# Fitting a nanobody to a charged helical face of SRP19

A surface that mixes charged and hydrophobic side chains poses a double problem: a binder has to cover the nonpolar groups while leaving each charge with either water or a partner. The site here, on the signal recognition particle 19 kDa protein (SRP19) from Desulfurococcales, was such a surface, with lysines and glutamates set among isoleucines and a tyrosine.

Target sequence: MSRDYKGRKIVIYPQYIDSTIPRSRGRRIPRNLAVSKPKIEEIIKAANELGLNPQYEESAYPKYWWMKGRVIVDKVGSKLNTLKIIAKKIKDLRK

Starting nanobody (VHH): EVKLVESGGGLVQPGGSLRLSCAASGFTGHILSMGWYRQTPGKQRDLVADIFLSDFIKYGDSVKGRFTISRDNTKNTVYLQMNSLKPEDTAVYYCAAEITNRHPENYWGQGTQVTVSS

Folding the sequences together gives this model.
């Protein structure tokens, strides 16, 4: 089976780590580890400071405010672990 | 080399308007934010307005409702429309950007004088 970014990178959408979004709407980490309304630039900055080589991909058809894009980052351990450390870094950058 | 080029400053009467522009060039990464800070002699630079990659916008409290920031992504340019200007708005206005080339860094323009005086 071939997957985009298998073994090296993951794709991150802001809703994956958003504490205001229920899991049924796309949150992928526990709410207490997520951050409120993360912005795409916060994900880019956090990943960059963590050395995860972020690549920003803008939506081809950004008709709606939530379709601003996604960030591809290097994976650290599991996909879940990578999401958690980025969310934690965003919390630290907000302080 | 990253370069921020400002224009639009000058002398204006109270109640008047000015429009500032700032164009960014010389970078390979992403602009995380662009905006404006202002400084009077002997004080720190204060936030005036900042617009982020996500289209989130911050304004300084003293300019809310009077100033409007906007951008043209095709030109990597931000604009500051300053309306209802007051003598207290007199300052050097600096374009500022956070850009991630190899890592996030803050860049500043050389500043443009805005003077509001009768």
């Amino acid at each position: 089976m071939s997957r985009d970014y298998k073994g090296r990178k993951i794709v991150i959408y802001p809703q994956y780590i958003d504490s205001t979004i229920p899991r049924s709407r796309g949150r992928r980490i526990p709410r207490n580890l997520a951050v409120s309304k993360p912005k795409i630039e916060e994900i880019i900055k956090a990943a960059n400071e963590l050395g995860l080589n972020p690549q920003y991909e803008e939506s081809a058809y950004p008709k709606y405010w939530w379709m601003k894009g996604r960030v591809i980052v290097d994976k650290v351990g599991s996909k879940l672990n990578t999401l958690k450390i980025i969310a934690k870094k965003i919390k630290d950058l907000r302080k | 080399e990253v370069k921020l080029v400002e224009s639009g400053g000058g002398l204006v009467q109270p109640g008047g308007s000015l429009r500032l522009s700032c164009a960014a060039s010389g970078f390979t990464g992403h602009i995380l934010s662009m905006g404006w800070y202002r400084q009077t002699p002997g004080k720190q630079r204060d936030l005036v307005a900042d617009i982020f990659l996500s289209d989130f916008i911050k304004y300084g409290d003293s300019v809310k409702g009077r100033f409007t920031i906007s951008r043209d992504n095709t030109k990597n340019t931000v604009y500051l429309q300053m309306n209802s200007l007051k003598p207290e708005d007199t300052a050097v206005y600096y374009c500022a950007a956070e850009i991630t080339n190899r890592h996030p860094e803050n860049y500043w323009g050389q500043g443009t004088q805005v003077t509001v005086s009768s």

Nothing was measured at the bench; all structures and binding effects were predicted by computation. Numbering runs sequentially along each chain and follows no antibody scheme.

In the starting model, CDR1 lay against target Glu41 and Ile44 on a helix and Tyr56 on a strand. CDR2 gathered around target Lys39, Ile40 and Glu41, while CDR3 reached Lys45 and Asn48 farther along the helix. Each mutant was built from, and compared with, the current lead, initially this design.

## His30→Tyr and Phe52→Asn

Binder His30 rested against target Tyr56, and binder Phe52 against target Glu41. With both replaced, predicted affinity was much lower. The complex could not be modelled reliably, so no contacts were available to explain the loss.

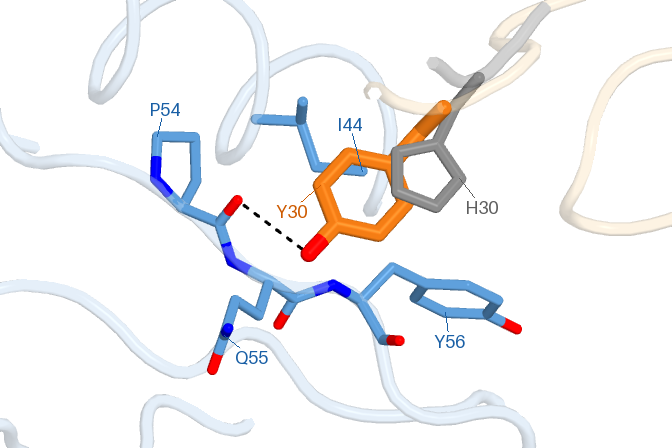
His30→Tyr near target Ile44 and Tyr56, with the old side chain gray, the new one orange and target residues blue. Only one of the repeated predictions is pictured each time, with dashes for its possible hydrogen bonds; the discussion ignores those that don't recur across predictions.

## Asp55→Tyr and Phe56→Leu

In CDR2, Asp55 formed a salt bridge with target Lys68, and Phe56 lay along target Lys39. This mutant was predicted to bind far more weakly and had no dependable placement. Tyrosine cannot supply the charge for that bridge, which may have contributed.

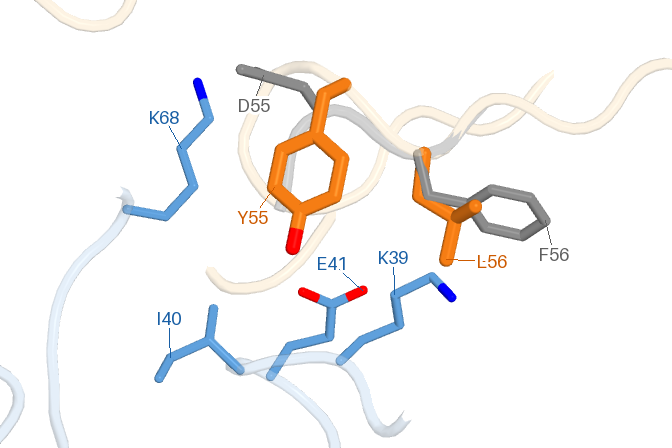
Asp55→Tyr and Phe56→Leu overlaid on the earlier pose, near target Lys39 and Lys68.

## Phe56→Tyr and Pro104→Thr

Binder Phe56 touched target Lys39, while Pro104 in CDR3 sat against target Lys45 and Asn48. Predicted binding was greatly improved, and this mutant became the current lead.

The new tyrosine kept the Lys39 contact. Thr104 stayed against Lys45 and hydrogen-bonded to Asn48, which a proline side chain cannot do. Binder Thr100 exchanged its own hydrogen bond to Asn48 for simple packing, and binder Leu53 lost contact with target Glu41. A better arrangement around Asn48 seemed a likely reason, though neither replacement was tested alone.

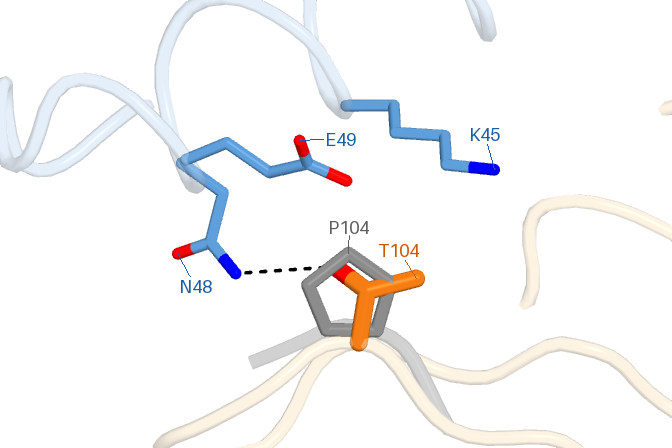
Pro104→Thr beside target Lys45, Asn48 and Glu49.

## Ser54→Gly and Thr100→Arg

Ser54 in CDR2 touched target Lys39 and held Glu41 through backbone and side-chain hydrogen bonds; binder Thr100 leaned on target Asn48. The predicted effect was strongly negative, and no convincing complex emerged. Glycine removes the hydroxyl and loosens the loop, while arginine adds bulk and charge, so either could have been responsible.

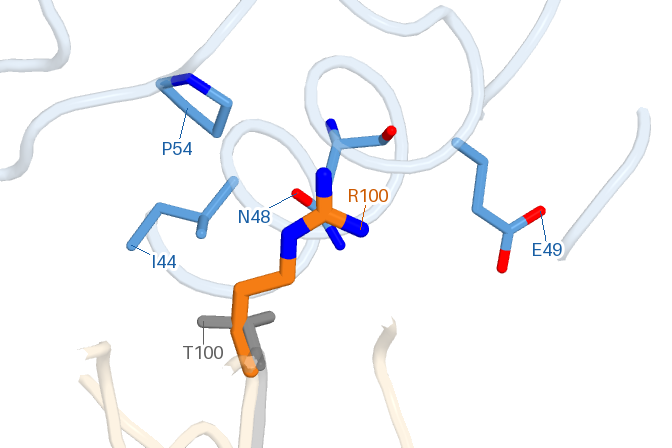
Thr100→Arg superposed on the earlier pose, with target Ile44, Asn48 and Glu49.

## Phe52→Tyr and Ser54→Met

Both binder residues met target Glu41, Phe52 by packing and Ser54 by hydrogen bonding. Replacing them was expected to hurt badly. The binding geometry was left uncertain, but methionine has no hydroxyl to offer a carboxylate, a plausible part of the cost.

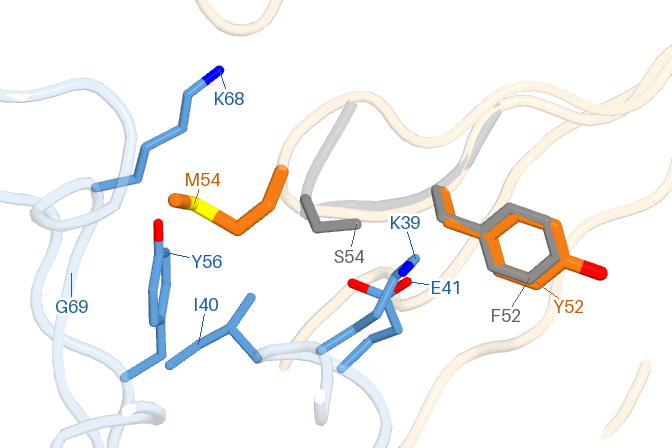
Phe52→Tyr and Ser54→Met laid over the earlier pose, near target Lys39, Glu41 and Lys68.

## Leu32→Met and Ser54→Glu

In the current lead, Leu32 of CDR1 lay across target Glu41, Ile44 and Lys45, and binder Ser54 bonded to the same glutamate. Predicted binding was sharply reduced, with no trustworthy model of the complex. A carboxylate at position 54 would probably repel Glu41; the methionine's share could not be separated.

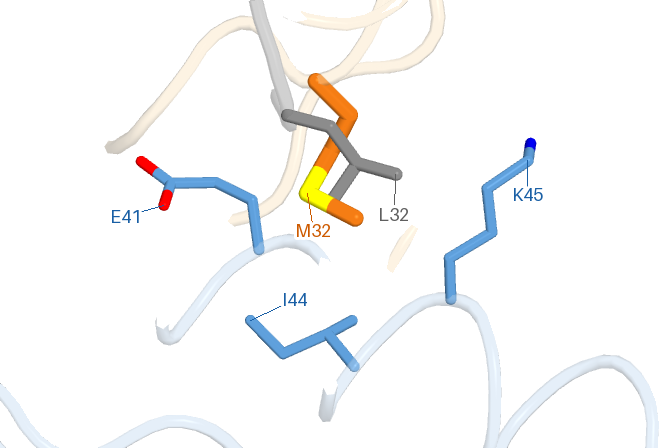
Leu32→Met with target Glu41, Ile44 and Lys45.

## Phe52→Asn and Asp55→Gln

Binder Phe52 covered target Glu41, and binder Asp55 paired with target Lys68. Predicted affinity was lower for this mutant. Asn52 still reached Glu41, but the neutral Gln55 found no lasting partner.

The rest of CDR2 changed too. Leu53 left target Ile40 for contact and a backbone hydrogen bond with Glu41, and binder Ser54 and Tyr56 both lost target Lys39. This suggested that one or both original residues helped to seat the whole loop.

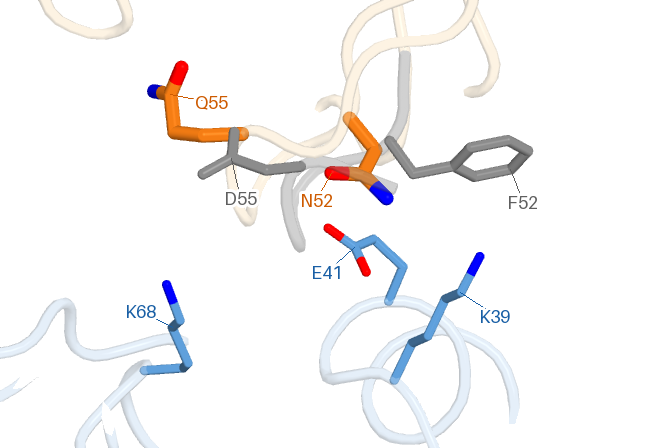
Phe52→Asn and Asp55→Gln near target Lys39, Glu41 and Lys68.

## His30→Ile and Tyr56→Asn

Binder His30 touched target Tyr56 and hydrogen-bonded to its backbone, while the binder's own Tyr56 lay along target Lys39. Predicted binding was essentially unchanged, and the current lead was kept. Ile30 settled against target Ile44, whereas Asn56 made no persistent contact. A hydrophobic gain may have offset the lost interactions.

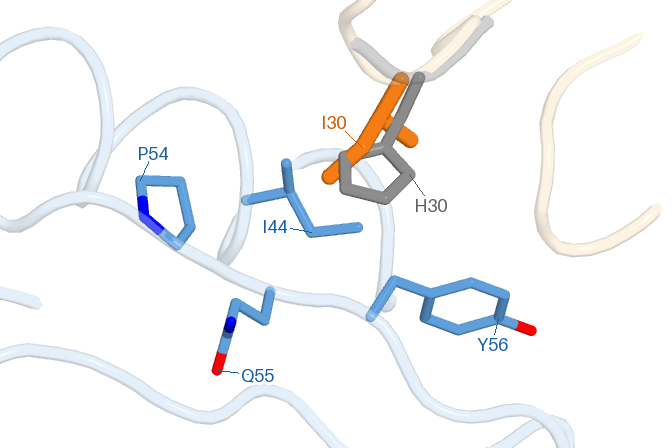
His30→Ile beside target Ile44, Pro54 and Tyr56.

## Ser54→Phe and Thr100→Leu

These replacements removed binder hydroxyls at Ser54, bonded to target Glu41, and at Thr100, next to target Asn48. The mutant was predicted to bind much more weakly and could not be placed with confidence. A phenyl ring would plausibly crowd Glu41 while depriving it of a hydrogen bond.

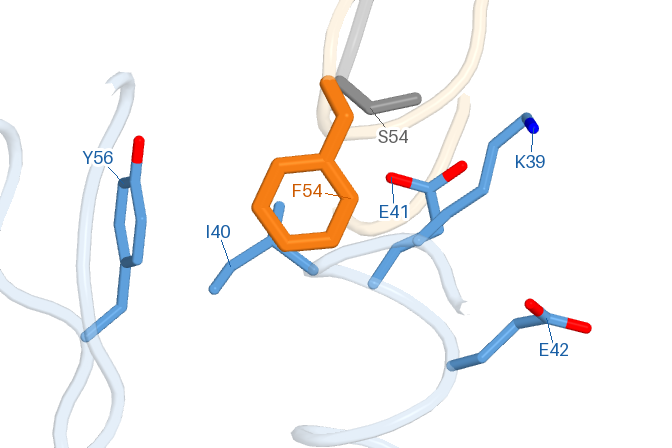
Ser54→Phe overlaid on the earlier pose, with target Lys39, Ile40 and Glu41.

## Leu53→Trp and Glu98→Leu

Binder Leu53 nestled against target Ile40 and Tyr56, and Glu98 in CDR3 formed a salt bridge with target Lys45. Predicted affinity fell steeply, leaving the orientation unresolved. An oversized indole and the loss of the lysine's counter-charge were both reasonable suspects.

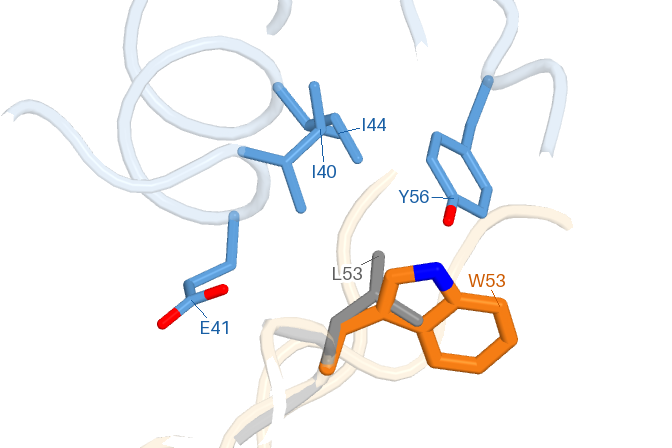
Leu53→Trp superposed on the earlier pose, near target Ile40, Ile44 and Tyr56.

## His30→Ile and Leu53→Met

Binder His30 and Leu53 both touched target Tyr56, with the leucine also reaching Ile40. The predicted effect was negative. Ile30 again met target Ile44, Met53 spread over Ile40, Glu41, Ile44 and Tyr56, and binder Thr100 went back to hydrogen-bonding with target Asn48.

The wider contacts did not explain the loss. Since Ile30 had been tolerated alongside Asn56, suspicion fell on methionine, whose flexible chain costs more to immobilize than leucine's.

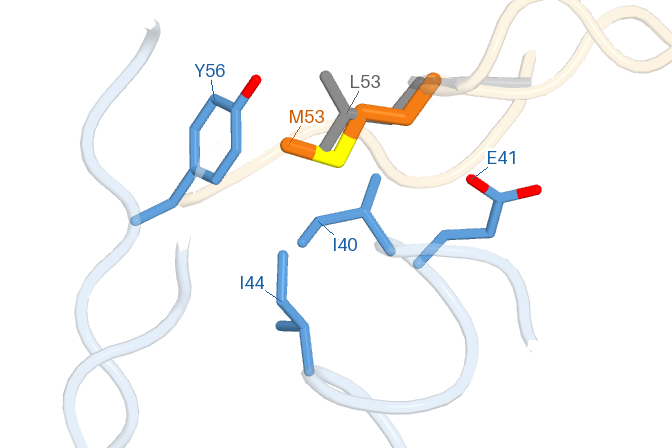
Leu53→Met among target Ile40, Glu41, Ile44 and Tyr56.

## Phe52→Ile and Tyr56→Glu

The binder rings of Phe52 and Tyr56 lay against target Glu41 and Lys39, respectively. Exchanging both was expected to hurt severely, and no reliable structure resulted. Branched isoleucine may have fitted poorly in place of a flat ring, or the long glutamate may have strayed too near Glu41.

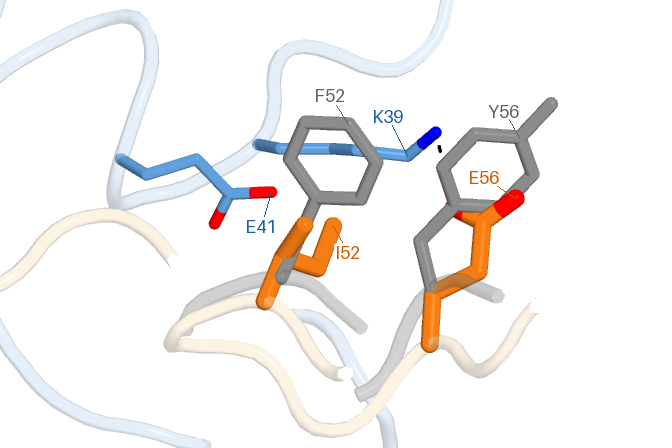
Phe52→Ile and Tyr56→Glu with target Lys39 and Glu41.

## Leu32→His and Thr104→Ala

Binder Leu32 spanned target Glu41, Ile44 and Lys45, while Thr104 touched Lys45 and bonded to Asn48. Predicted binding was greatly reduced, without a well-defined complex. Alanine cannot make that side-chain hydrogen bond, and histidine is a polar substitute for leucine, so both may have weakened the hold on the helix.

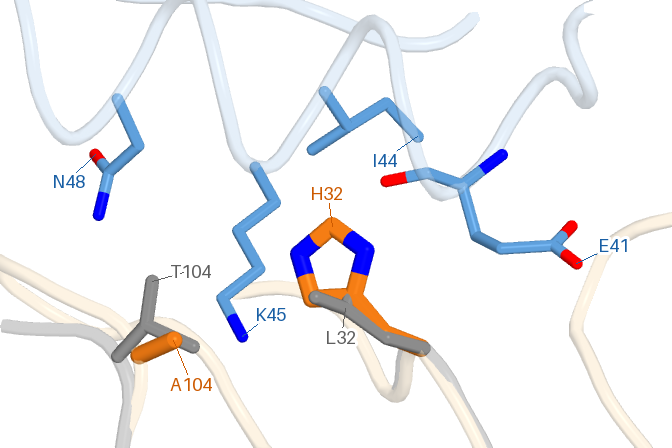
Leu32→His and Thr104→Ala laid over the earlier pose, along target Glu41, Ile44, Lys45 and Asn48.

## His30→Ile and Tyr56→Asp

Binder His30 still bonded to the backbone of target Tyr56, and binder Tyr56 still rested on target Lys39. This mutant was predicted to bind more tightly, and both replacements were carried into the current lead.

Ile30 touched target Ile44 and Tyr56. Asp56 kept contact with Lys39 and added a salt bridge to it, despite lying near the like charge of target Glu41. The earlier Ile30 mutant with Asn56 differed only in having an amide here, so the advantage over it belonged to aspartate. Attraction to the lysine presumably outweighed the repulsion.

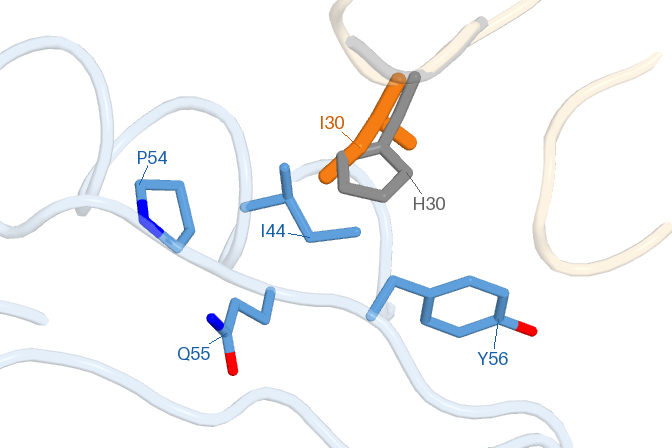
His30→Ile with target Ile44, Gln55 and Tyr56.

## His103→Arg and Glu105→Gly

In CDR3, His103 only grazed target Asn48, and Glu105 had no regular partner on the target. Predicted affinity stayed about the same, so neither replacement was kept. Arg103 likewise just brushed Asn48 and Gly105 remained unengaged, as would suit positions at the edge of the interface.

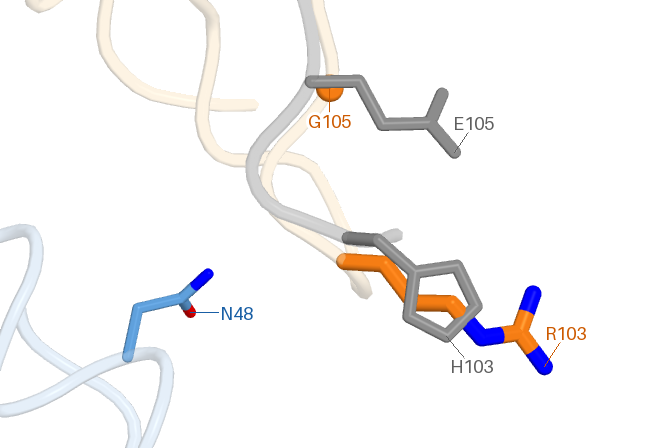
His103→Arg and Glu105→Gly shown with target Asn48.

## Ile30→Trp and Thr100→Leu

Binder Ile30 sat against target Ile44 and Tyr56, and binder Thr100 against target Asn48. Predicted binding was reduced. Trp30 lay on target Tyr56 and Glu58, while Leu100 took up Ile44.

Elsewhere, binder Asp56 lost its salt bridge to Lys39, and binder Leu32 and Thr104 came off Lys45, the threonine now packing against Asn48. The larger side chains may have shifted the nanobody away from both target lysines.

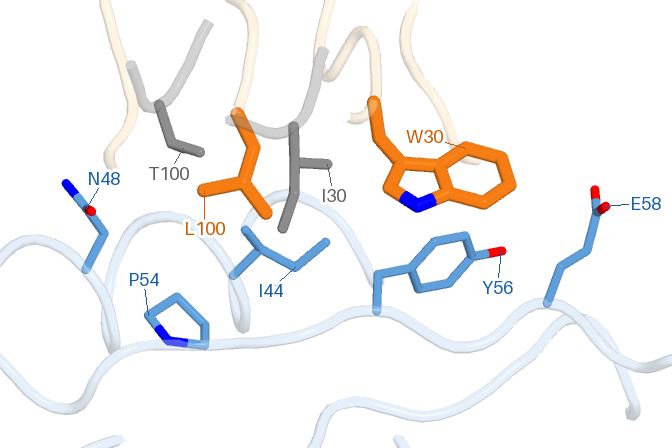
Ile30→Trp and Thr100→Leu near target Ile44, Asn48, Tyr56 and Glu58.

## Ile30→Val and Asp55→Thr

Binder Ile30 bridged target Ile44 and Tyr56, whereas Asp55 by now made only glancing contact with target Lys68. Predicted affinity was far lower, and the placement was uncertain. The old contacts hardly accounted for so large a drop. Valine may have been too short, or Asp55 may have mattered through loop shape or longer-range attraction.

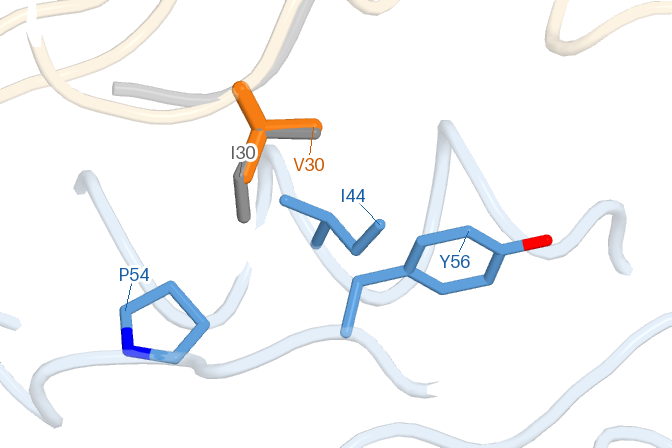
Ile30→Val overlaid on the earlier pose, with target Ile44, Pro54 and Tyr56.

## Ile30→Phe and Leu53→Phe

Together, binder Ile30 and Leu53 covered the patch formed by target Ile40, Ile44 and Tyr56. With phenylalanine at both positions, the predicted effect was large and negative.

Both rings kept the old contacts, Phe30 adding target Pro54 and Gln55, and Phe53 adding Glu41 and Ile44. Contacts alone therefore gave no explanation, although fitting rigid rings onto one patch may have strained the loops.

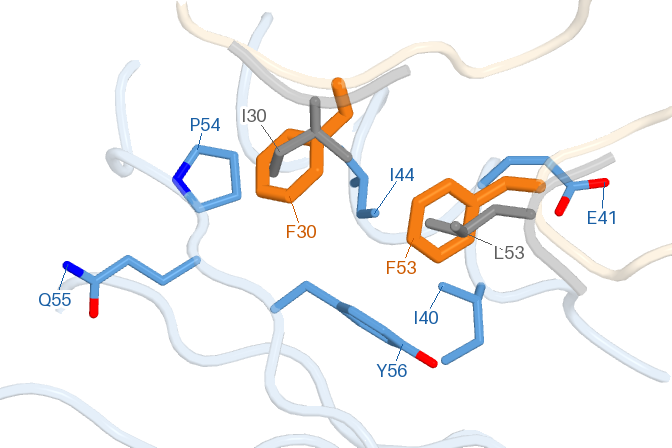
Ile30→Phe and Leu53→Phe around target Ile40, Ile44, Pro54 and Tyr56.

## Phe52→Tyr and Leu53→Tyr

In CDR2, Phe52 adjoined target Glu41, and Leu53 met target Ile40 and Tyr56. The double tyrosine mutant was predicted to bind far more weakly and gave no credible arrangement. Excess bulk at position 53 would fit the earlier results, but the hydroxyl added at 52 could also have contributed.

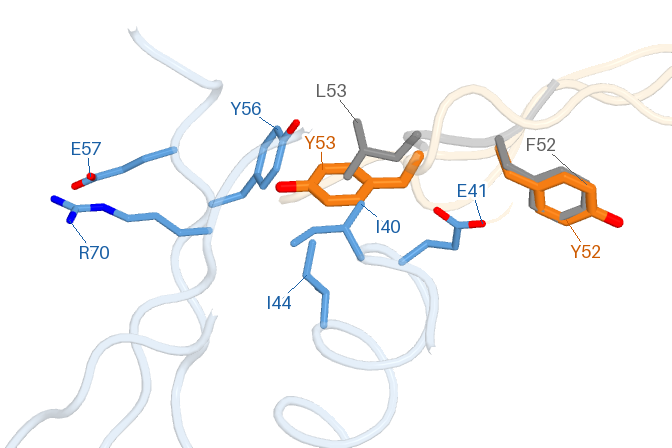
Phe52→Tyr and Leu53→Tyr superposed on the earlier pose, near target Ile40, Glu41 and Tyr56.

## The resulting design and what the site favored

The best design carried His30→Ile, Phe56→Asp (by way of tyrosine) and Pro104→Thr. Its predicted affinity was much higher than that of the start, although its interface was modelled with only moderate confidence.

Final sequence: EVKLVESGGGLVQPGGSLRLSCAASGFTGIILSMGWYRQTPGKQRDLVADIFLSDDIKYGDSVKGRFTISRDNTKNTVYLQMNSLKPEDTAVYYCAAEITNRHTENYWGQGTQVTVSS

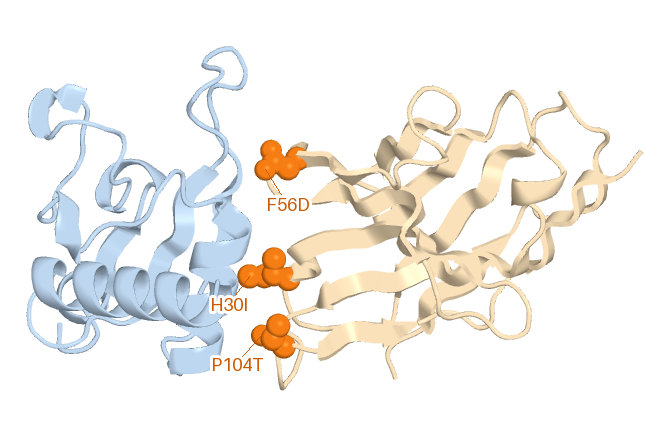
The final complex, with the target pale blue, the binder pale orange and side chains that differ from the start as orange spheres.

The predictions favored medium-sized aliphatic side chains over the hydrophobic part of the site: binder Ile30, Leu32 and Leu53 against target Ile40, Ile44 and Tyr56. Around it they favored matched polar partners, with binder Ser54 hydrogen-bonding to target Glu41, Asp56 pairing with Lys39, Glu98 with Lys45, and Thr104 bonding to Asn48. Binder Phe52, Asp55 and the compact Thr100 were best retained, while positions 103 and 105 appeared permissive.

Because replacements came in pairs, most single-position preferences remained inferences. Within that limit, the predictions argued against aromatic rings at binder position 53, large aromatics at 30, long side chains at 100, and giving up the small hydroxyl at 54 or the acids at 55 and 98. They favored side chains that fitted the existing pose and complemented nearby charges over ones that simply touched more of the target.